Designing an antibody against a loop of a Pseudomonas integrase

A phenylalanine in a loop between helices is the most distinctive residue of this site on a Pseudomonas integrase. Glycine, leucine and proline lie beside it, and the flanking helices mix charged and hydrophobic side chains.

The target sequence: MATSDPLLKKTFRDDLKELVQLVRMDEKYAALVVDGFLPIDKSSSLYSFQRKVRIEELSKKYGIPLDGDTV

The starting antibody Fv: VH: QVHLVQSGSELKKPGASVKVSCKASGYTFTELFIKWVRQAPGQGLEWMGWILAETGKPAYAQGFTGRFVFSLDTSVDTAFLEISSLKTEDTGIYYCATAVVSDYYDSSGHYIIFDVWGRGTLVTVSS VL: QSVLTQPPSASGTPGQSVNISCSGSSSNIGSNSVYWYQQLPGTAPKLLIYRNSKRASGVPDRFSGSKSDTSASLAISGLRSEDEADYYCATNDSILGLNLFGGGTKLTVL

Predicted complex (target, then binder):
């Protein structure tokens, strides 16, 4: 990230905040479903999928691998 | 410390409508789901369905797909249950409830679930 | 008519143990985590057990849960008068795509 460009710093910080929030939401959703507090339906499944797509998009933008093959 | 505060008791006649509110506090509202539960007098608990605050999209249990509407107002962190064309068998206590995953883990490394319920809203439908 | 079947009542004396059963099917208890609620008279339900056997925060260890095949059980040891309440099992049903409550068990402490 170029540290001398204030717009790039702000964009990176906003994207990082979004990524962290999306990952937290995804983990919380998964926990509630696994424990049976929140049943799965088409609407919640679609929004879970959209969240995963956005997580992948942001991770690729910053070169962060999402699989277990991190070195 | 999620808290759910429900609106007060309602006395209605058959054919009228009622709107019960459930105001959330102590947590980011858009990260919640809100479940609705009915309990008729002297009876057990019955799941009515839920609404995701993130999407505003409701899901209804079988038997609650007609006269029952879940909605939100995110400007005041409040969920609503509206029942139209009230019948005497709609008499009961209506609870809102949620569950949240703690940001803290127990000593064994497992996440903690906080289950939170409103106090309930009594809706009485009688002639 | 509850898909999850509980005895309508149970009783015990202070200091004794009691078990409350919950019978379901392969599409609910057999495939999904079970959780238990306590409802004290005139109050909202309170979570006791989730993930079949894990106690919710602040629940004493005299409350325990278990599951075998399509049945679940809540055990309360060292019974106290304040345990007099209604108890509900709950789980998701994978075929119906919704949460279920058991019919409830009224526990009396004599």
């Amino acid at each position: 990230m170029a540290t001398s460009d204030p717009l790039l710093k702000k964009t990176f910080r906003d994207d990082l905040k979004e990524l962290v929030q999306l990952v937290r939401m995804d983990e919380k959703y998964a926990a509630l479903v696994v424990d049976g507090f929140l049943p799965i339906d088409k609407s919640s499944s679609l929004y879970s999928f959209q969240r995963k797509v956005r997580i992948e998009e942001l991770s690729k933008k910053y070169g962060i691998p999402l699989d277990g093959d991190t070195v | 410390q999620v808290h759910l505060v429900q609106s007060g008791s309602e006395l209605k006649k058959p054919g009228a409508s009622v709107k019960v509110s459930c105001k959330a506090s102590g947590y980011t509202f858009t990260e919640l789901f809100i479940k609705w539960v009915r309990q008729a007098p002297g009876q057990g608990l019955e799941w009515m369905g839920w609404i995701l605050a993130e999407t505003g999209k409701p899901a209804y249990a079988q038997g609650f797909t007609g006269r029952f509407v879940f909605s939100l107002d995110t400007s005041v962190d409040t969920a609503f249950l509206e029942i139209s064309s009230l019948k005497t068998e709609d008499t009961g206590i209506y609870y809102c409830a949620t569950a949240v995953v703690s940001d803290y883990y127990d000593s064994s490394g497992h996440y903690i679930i906080f289950d939170v319920w409103g106090r309930g809203t009594l809706v009485t439908v009688s002639s | 008519q509850s898909v999850l079947t509980q005895p309508p009542s149970a009783s015990g004396t202070p200091g004794q143990s009691v078990n409350i059963s919950c019978s379901g099917s392969s599409s609910n208890i057999g495939s999904n985590s079970v959780y238990w609620y306590q409802q004290l008279p005139g109050t909202a339900p309170k979570l006791l057990i989730y993930r079949n056997s894990k106690r919710a925060s602040g629940v004493p260890d005299r409350f325990s849960g278990s599951k075998s095949d399509t049945s679940a059980s809540l055990a309360i040891s060292g019974l106290r008068s304040e345990d007099e309440a209604d108890y509900y099992c709950a789980t998701n049903d994978s075929i119906l795509g919704l949460n279920l409550f058991g019919g409830g068990t009224k526990l009396t402490v004599l």

All structures and binding outcomes here were computed, not measured. Numbering is sequential along each chain. Antibody residues are marked heavy or light, and all others belong to the target. The starting design had no reliably predicted binding position.

1. Light L96E, in CDR-L3, left the ranking about the same. The glutamate found no lasting partner on the target, so exchanging a hydrophobic side chain for an acid offered nothing evident. The starting design was kept.

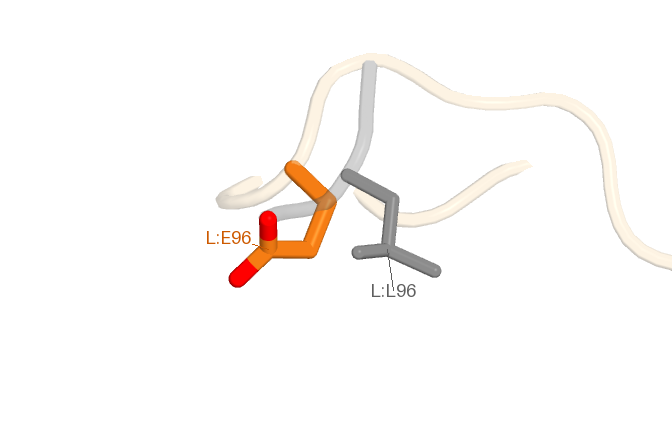
Light L96E, with no target residue near enough to draw; close-ups show the old side chain in gray, the new in orange and target residues in blue. In every panel, a dashed line is a polar contact in that particular model; the text follows the consensus of the predictions, so the two can differ.

2. Heavy K35R and L52F, together with light G97A and L98V, were predicted to strengthen binding. The antibody now settled on the target, with heavy Phe52 in CDR-H2 against Tyr47 and heavy Arg35 in CDR-H1 grazing Phe37 and Leu38. In CDR-L3, light Ala97 brushed Pro39 and Ile40, and light Val98 brushed Pro39. The aromatic pairing was chemically plausible, but no single replacement could be credited. All four were carried forward.

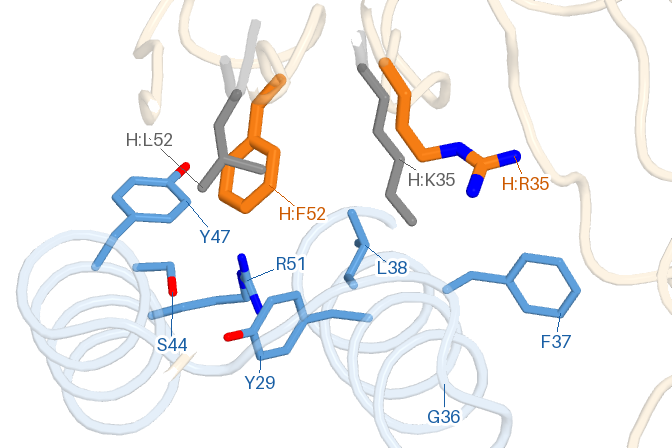
Heavy L52F and K35R near target Tyr29, Phe37, Leu38, Ser44 and Tyr47.

3. Heavy R35N ranked lower than the best design so far. The arginine had only skimmed Phe37 and Leu38, yet with asparagine the complex could no longer be placed reliably. The shorter, neutral side chain probably could not reach the loop, and arginine stayed.

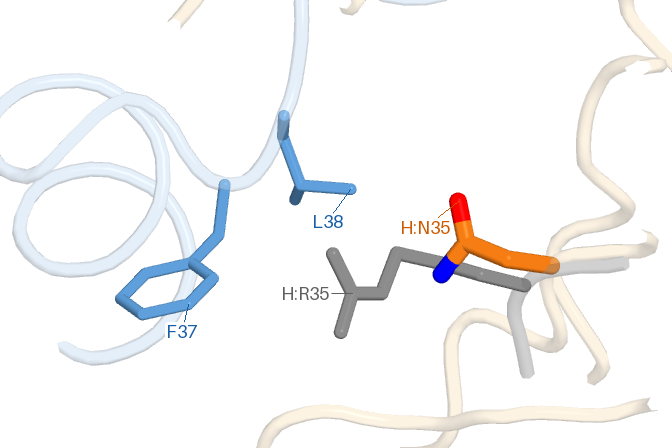
Heavy R35N beside target Phe37 and Leu38.

4. Heavy E31K and Y111W, combined with light N92D and V98I, were computed to be strongly unfavorable, and no dependable docking remained. Heavy Glu31 had formed a salt bridge with Arg24, which lysine would be expected to repel. Heavy Tyr111 had hydrogen-bonded to Asp35, and light Asn92 to the backbone of Val33 and Leu38. Tryptophan lacks the hydroxyl and aspartate lacks the amide donor, so several causes were possible. None of the four was kept.

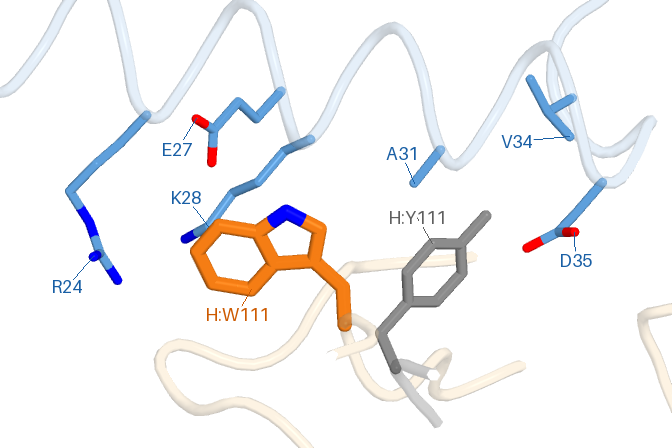
Heavy Y111W among target Glu27, Lys28, Ala31 and Asp35.

5. With light Y35F, in CDR-L1, the modelled interaction got weaker. The ring still lay against Gly36 and Phe37, but the hydrogen bond to the Gly36 backbone went with the hydroxyl. Heavy Tyr111 also switched from Asp35 to Glu27, and light Asn92 lost its bond to Val33. The hydroxyl seemed to help hold the loop in register, and tyrosine was retained.

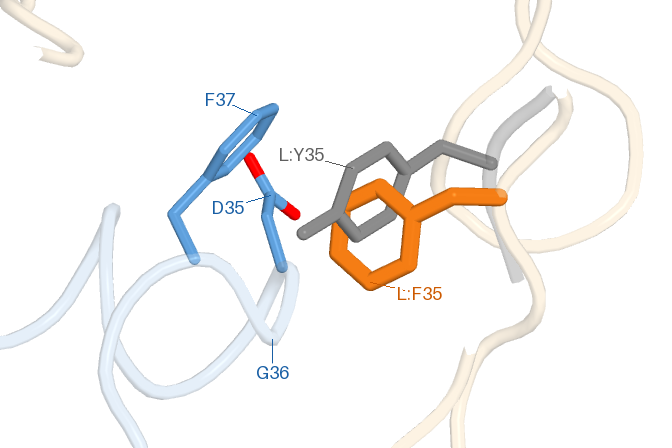
Light Y35F next to target Asp35, Gly36 and Phe37.

6. Heavy W50Y, in CDR-H2, was expected to enhance affinity greatly. Tryptophan had rested on Leu38 and Ser44, whereas tyrosine covered Leu38, Pro39 and Asp41 and hydrogen-bonded to Asp41. A smaller ring with a polar tip apparently suited this stretch, where hydrophobic residues give way to an acid. The surroundings shifted too: heavy Phe33 left Met25 and Tyr29 and gained Phe37, heavy Phe52 reached Leu38, and heavy Glu31 bonded to Gln21. This became the best design so far.

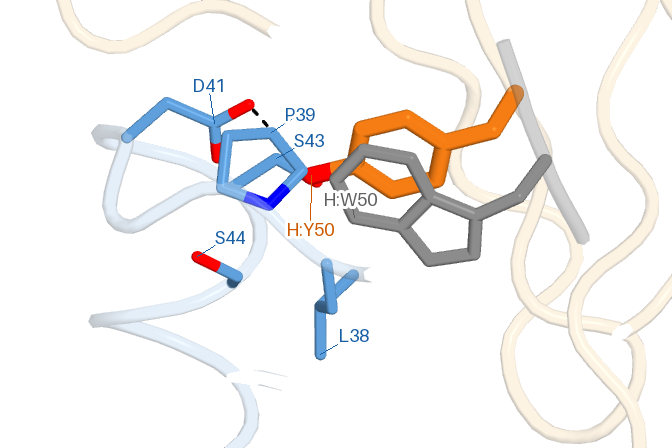
Heavy W50Y against target Leu38, Pro39, Asp41 and Ser44.

7. Heavy L32R, in CDR-H1, ranked far lower. Neither side chain made sustained contact with the target, but neighboring heavy Glu31 lost its links to Gln21 and Arg24, and heavy Phe33 came off Phe37. The leucine, which was kept, may support the shape of its own loop.

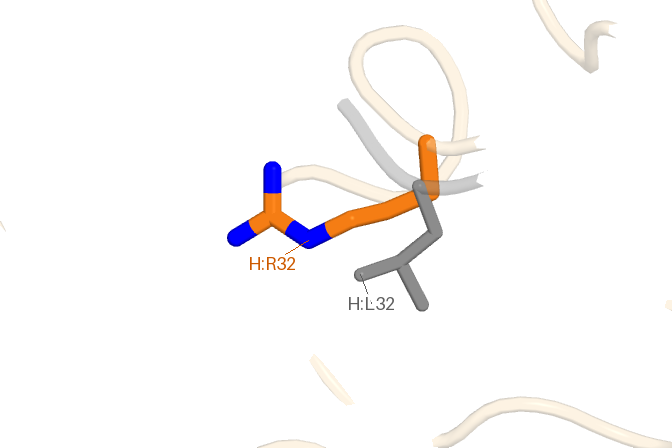
Heavy L32R, with no target residue near enough to draw.

8. Heavy Y50G and I113F, along with light Y35D and N92I, were predicted to weaken binding severely, leaving the antibody without a clear position on the target. Together they removed the side chains bonded to Asp41 and to the backbone of Gly36 and Leu38, and enlarged one that touched Phe37. Their separate effects could not be distinguished, and the set was dropped.

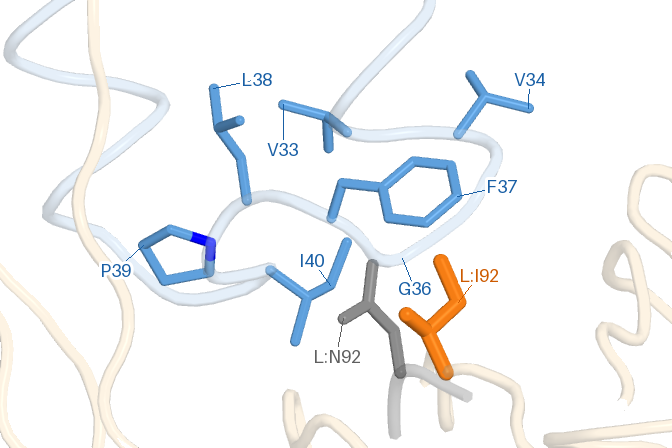
Light N92I beside target Val33, Gly36, Leu38 and Pro39.

9. The modelled interaction became much weaker with heavy V101Y, in CDR-H3. Valine had fitted against Lys28, Ala31 and Leu32, with its backbone hydrogen-bonded to Lys28. Tyrosine gave up Lys28 and bonded to Asp35, while heavy Tyr111 lost both Asp35 and Ala31. The large ring appeared to displace a partner already serving that acid, so valine remained.

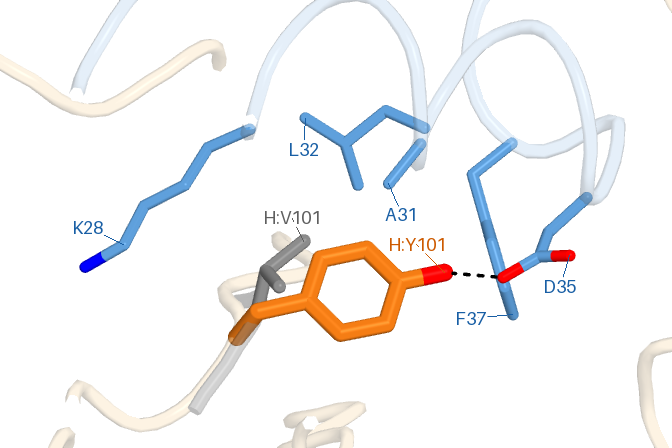
Heavy V101Y near target Lys28, Ala31, Leu32 and Asp35.

10. Heavy A99Y, also in CDR-H3, was computed to be highly unfavorable. Tyrosine touched Phe37 just as alanine had, but heavy Phe33 lost that ring, heavy Tyr111 moved from Asp35 to Glu27, and heavy Glu31 let go of Gln21. There was probably too little room beside Phe37, and alanine was retained.

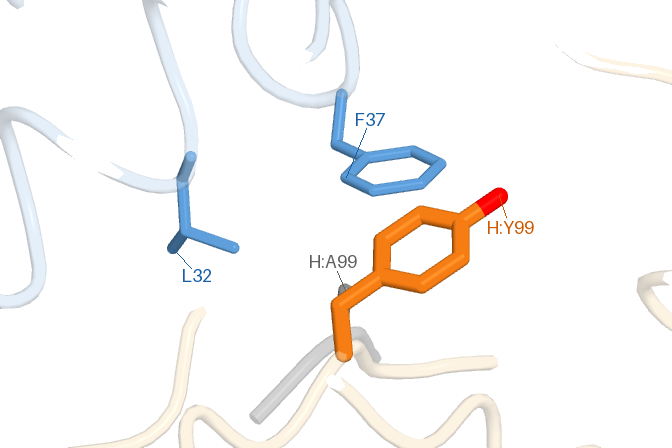
Heavy A99Y beside target Leu32 and Phe37.

11. Heavy F52V was expected to reduce affinity. Phenylalanine had spanned Leu38, Ser44 and Tyr47, whereas valine reached only Tyr47. Heavy Phe33 also shifted from Phe37 to Tyr47. This patch seemed to need a broader side chain than valine, so phenylalanine stayed.

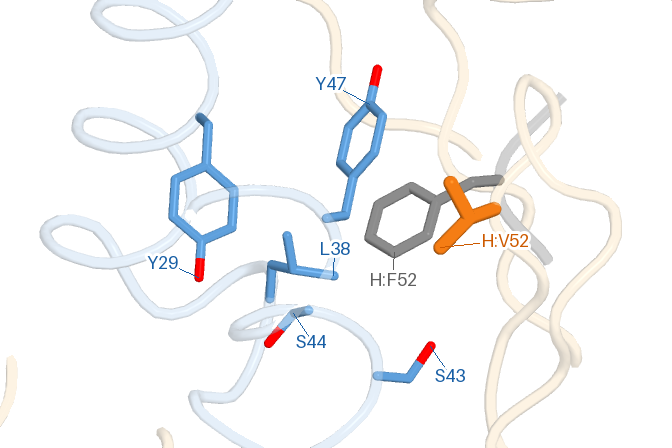
Heavy F52V facing target Leu38, Ser44 and Tyr47.

12. Heavy F33L, in CDR-H1, ranked higher and became the best design so far. Phenylalanine had touched Leu32, Phe37 and Leu38, while leucine kept only Leu38, and heavy Glu54 lost a hydrogen bond to Tyr47. These losses did not explain the gain, although relief of crowding near the loop was one possibility.

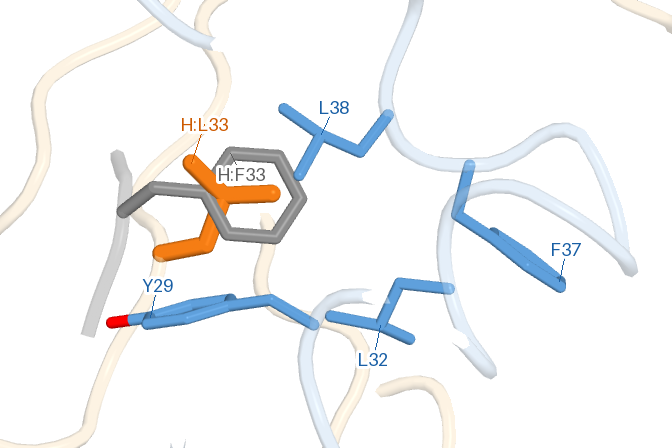
Heavy F33L near target Leu32, Phe37 and Leu38.

13. Heavy I113F, in CDR-H3 and now on its own, was predicted to weaken binding sharply. Isoleucine had lain against both Asp35 and Phe37. Phenylalanine kept only Phe37, and heavy Tyr111 also lost its packing against Asp35. Extra aromatic bulk again seemed to fit poorly beside Phe37, and isoleucine was kept.

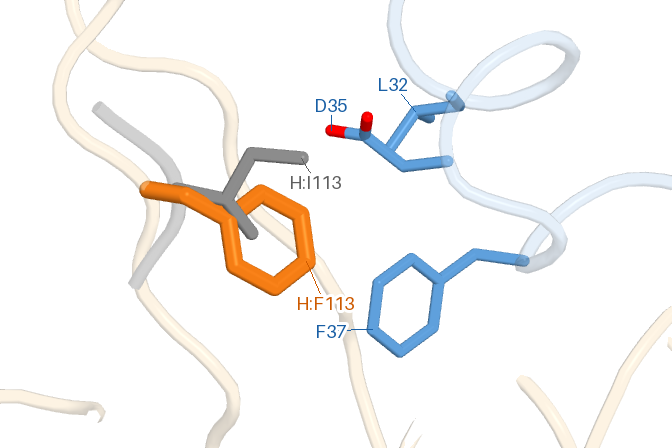
Heavy I113F beside target Leu32, Asp35 and Phe37.

14. Light N99D, in CDR-L3, ranked much lower and was discarded. Both side chains touched Pro39, but only asparagine hydrogen-bonded to the Gly36 backbone. The likely reason was that an amide can donate to a backbone carbonyl and a carboxylate cannot. Heavy Tyr111 also slid from Ala31 and Asp35 to Glu27.

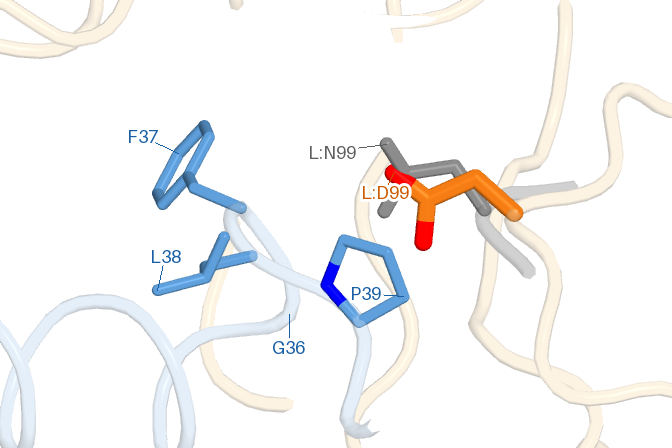
Light N99D next to target Gly36, Phe37, Leu38 and Pro39.

15. Light S33D, in CDR-L1, was expected to reduce affinity substantially. Serine had bonded to the Val34 backbone and rested against Asp35. Aspartate kept a link to Val34 through its own backbone but put a negative charge beside Asp35, and heavy Tyr111 lost its hold on that residue. Repulsion was the probable cause, and serine stayed.

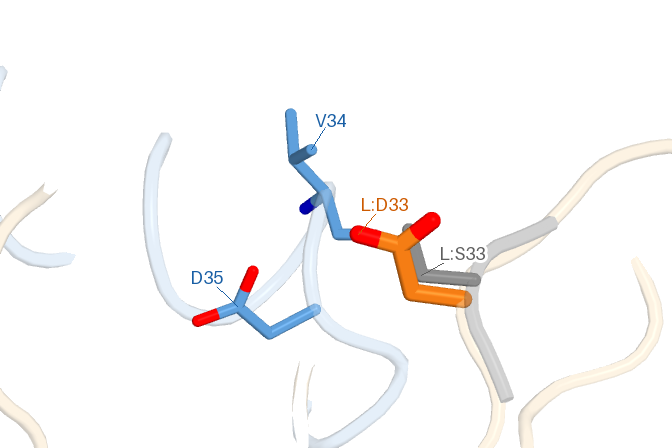
Light S33D beside target Val34 and Asp35.

16. With light S33N, the modelled interaction was essentially unchanged. Asparagine made the same backbone link to Val34 as aspartate had, but hydrogen-bonded to Asp35. Since the two are similar in size, this pointed to charge as the trouble with aspartate. Asparagine offered no advantage over serine and was not adopted.

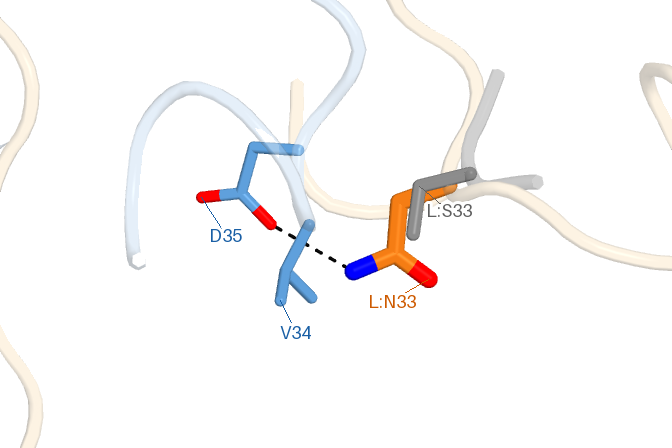
Light S33N beside target Val34 and Asp35.

17. Heavy Y27N, in CDR-H1, made no appreciable difference to predicted binding. Tyrosine had only glanced off Arg24 and Lys28, and asparagine had no persistent contact. The position appeared peripheral, and tyrosine remained.

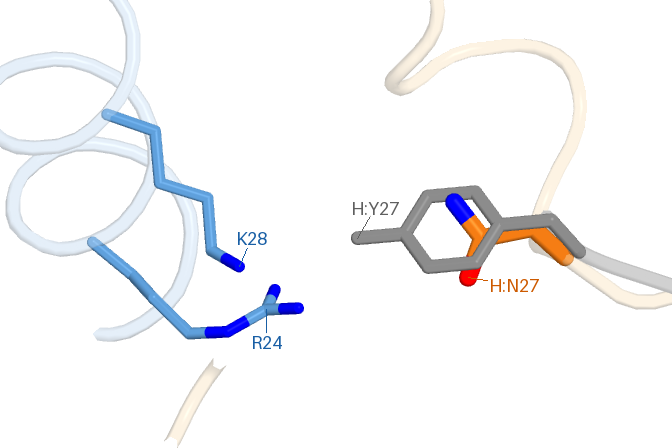
Heavy Y27N near target Arg24 and Lys28.

18. Heavy K57R, in CDR-H2, ranked about level with the best design so far. Lysine had just reached Ser43, while arginine lay against Ser43 and Leu46, and heavy Ser102 gained a backbone hydrogen bond to Lys28. The added contact brought no computed benefit, so lysine was kept.

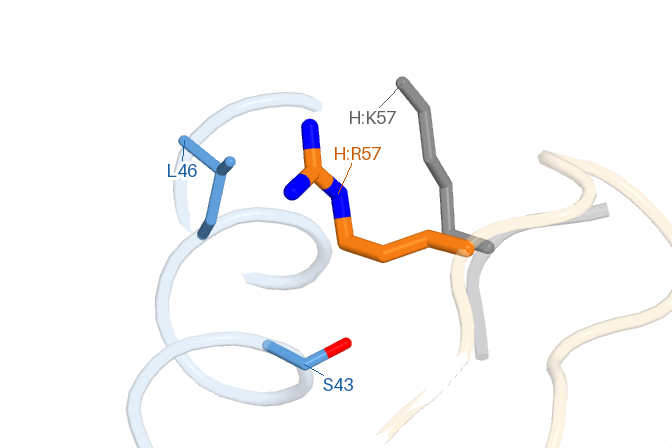
Heavy K57R near target Ser43 and Leu46.

The overall best was the design from trial 12, carrying heavy F33L, K35R, W50Y and L52F and light G97A and L98V. It ranked far higher than the start, and its interface was predicted with confidence.

Its sequence: VH: QVHLVQSGSELKKPGASVKVSCKASGYTFTELLIRWVRQAPGQGLEWMGYIFAETGKPAYAQGFTGRFVFSLDTSVDTAFLEISSLKTEDTGIYYCATAVVSDYYDSSGHYIIFDVWGRGTLVTVSS VL: QSVLTQPPSASGTPGQSVNISCSGSSSNIGSNSVYWYQQLPGTAPKLLIYRNSKRASGVPDRFSGSKSDTSASLAISGLRSEDEADYYCATNDSILAVNLFGGGTKLTVL

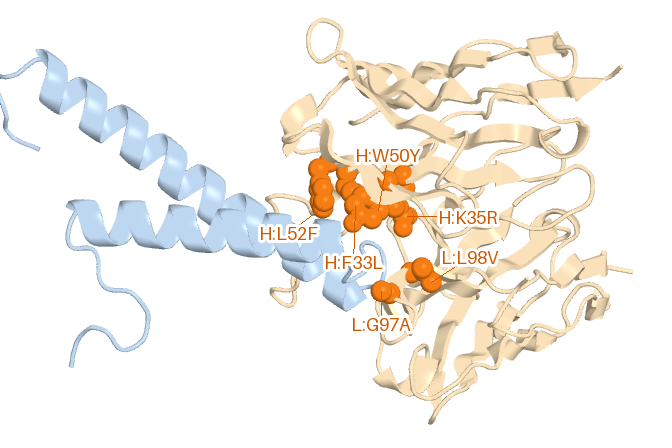
The final complex, with the target in pale blue, the antibody in pale orange and side chains that differ from the start as orange spheres.

The predictions favored a binder that enclosed the target loop from Gly36 to Asp41. Around Phe37 they preferred compact side chains, with alanine at heavy 99, isoleucine at heavy 113 and leucine at heavy 33 beside Leu38. The loop backbone was held by hydrogen bonds from heavy Arg35 and light Tyr35, Asn92 and Asn99, and long or polar side chains able to donate these were the ones retained. Aromatic rings paid off farther along, with heavy Tyr50 reaching Asp41 and heavy Phe52 spanning Leu38 to Tyr47.

On the preceding helix, the favored design set heavy Glu31 and Asp103 against the basic Arg24 and Lys28 patch, and a small hydrophobic heavy Val101 against Ala31 and Leu32. Asp35 was met by heavy Tyr111, light Arg51 and a small neutral polar residue at light 33. The predictions argued against acids near Asp35 or the Gly36 backbone, extra bulk at heavy 99, 101 or 113, loss of the light Tyr35 hydroxyl, and arginine in place of heavy Leu32, even though that leucine made no steady contact with the target.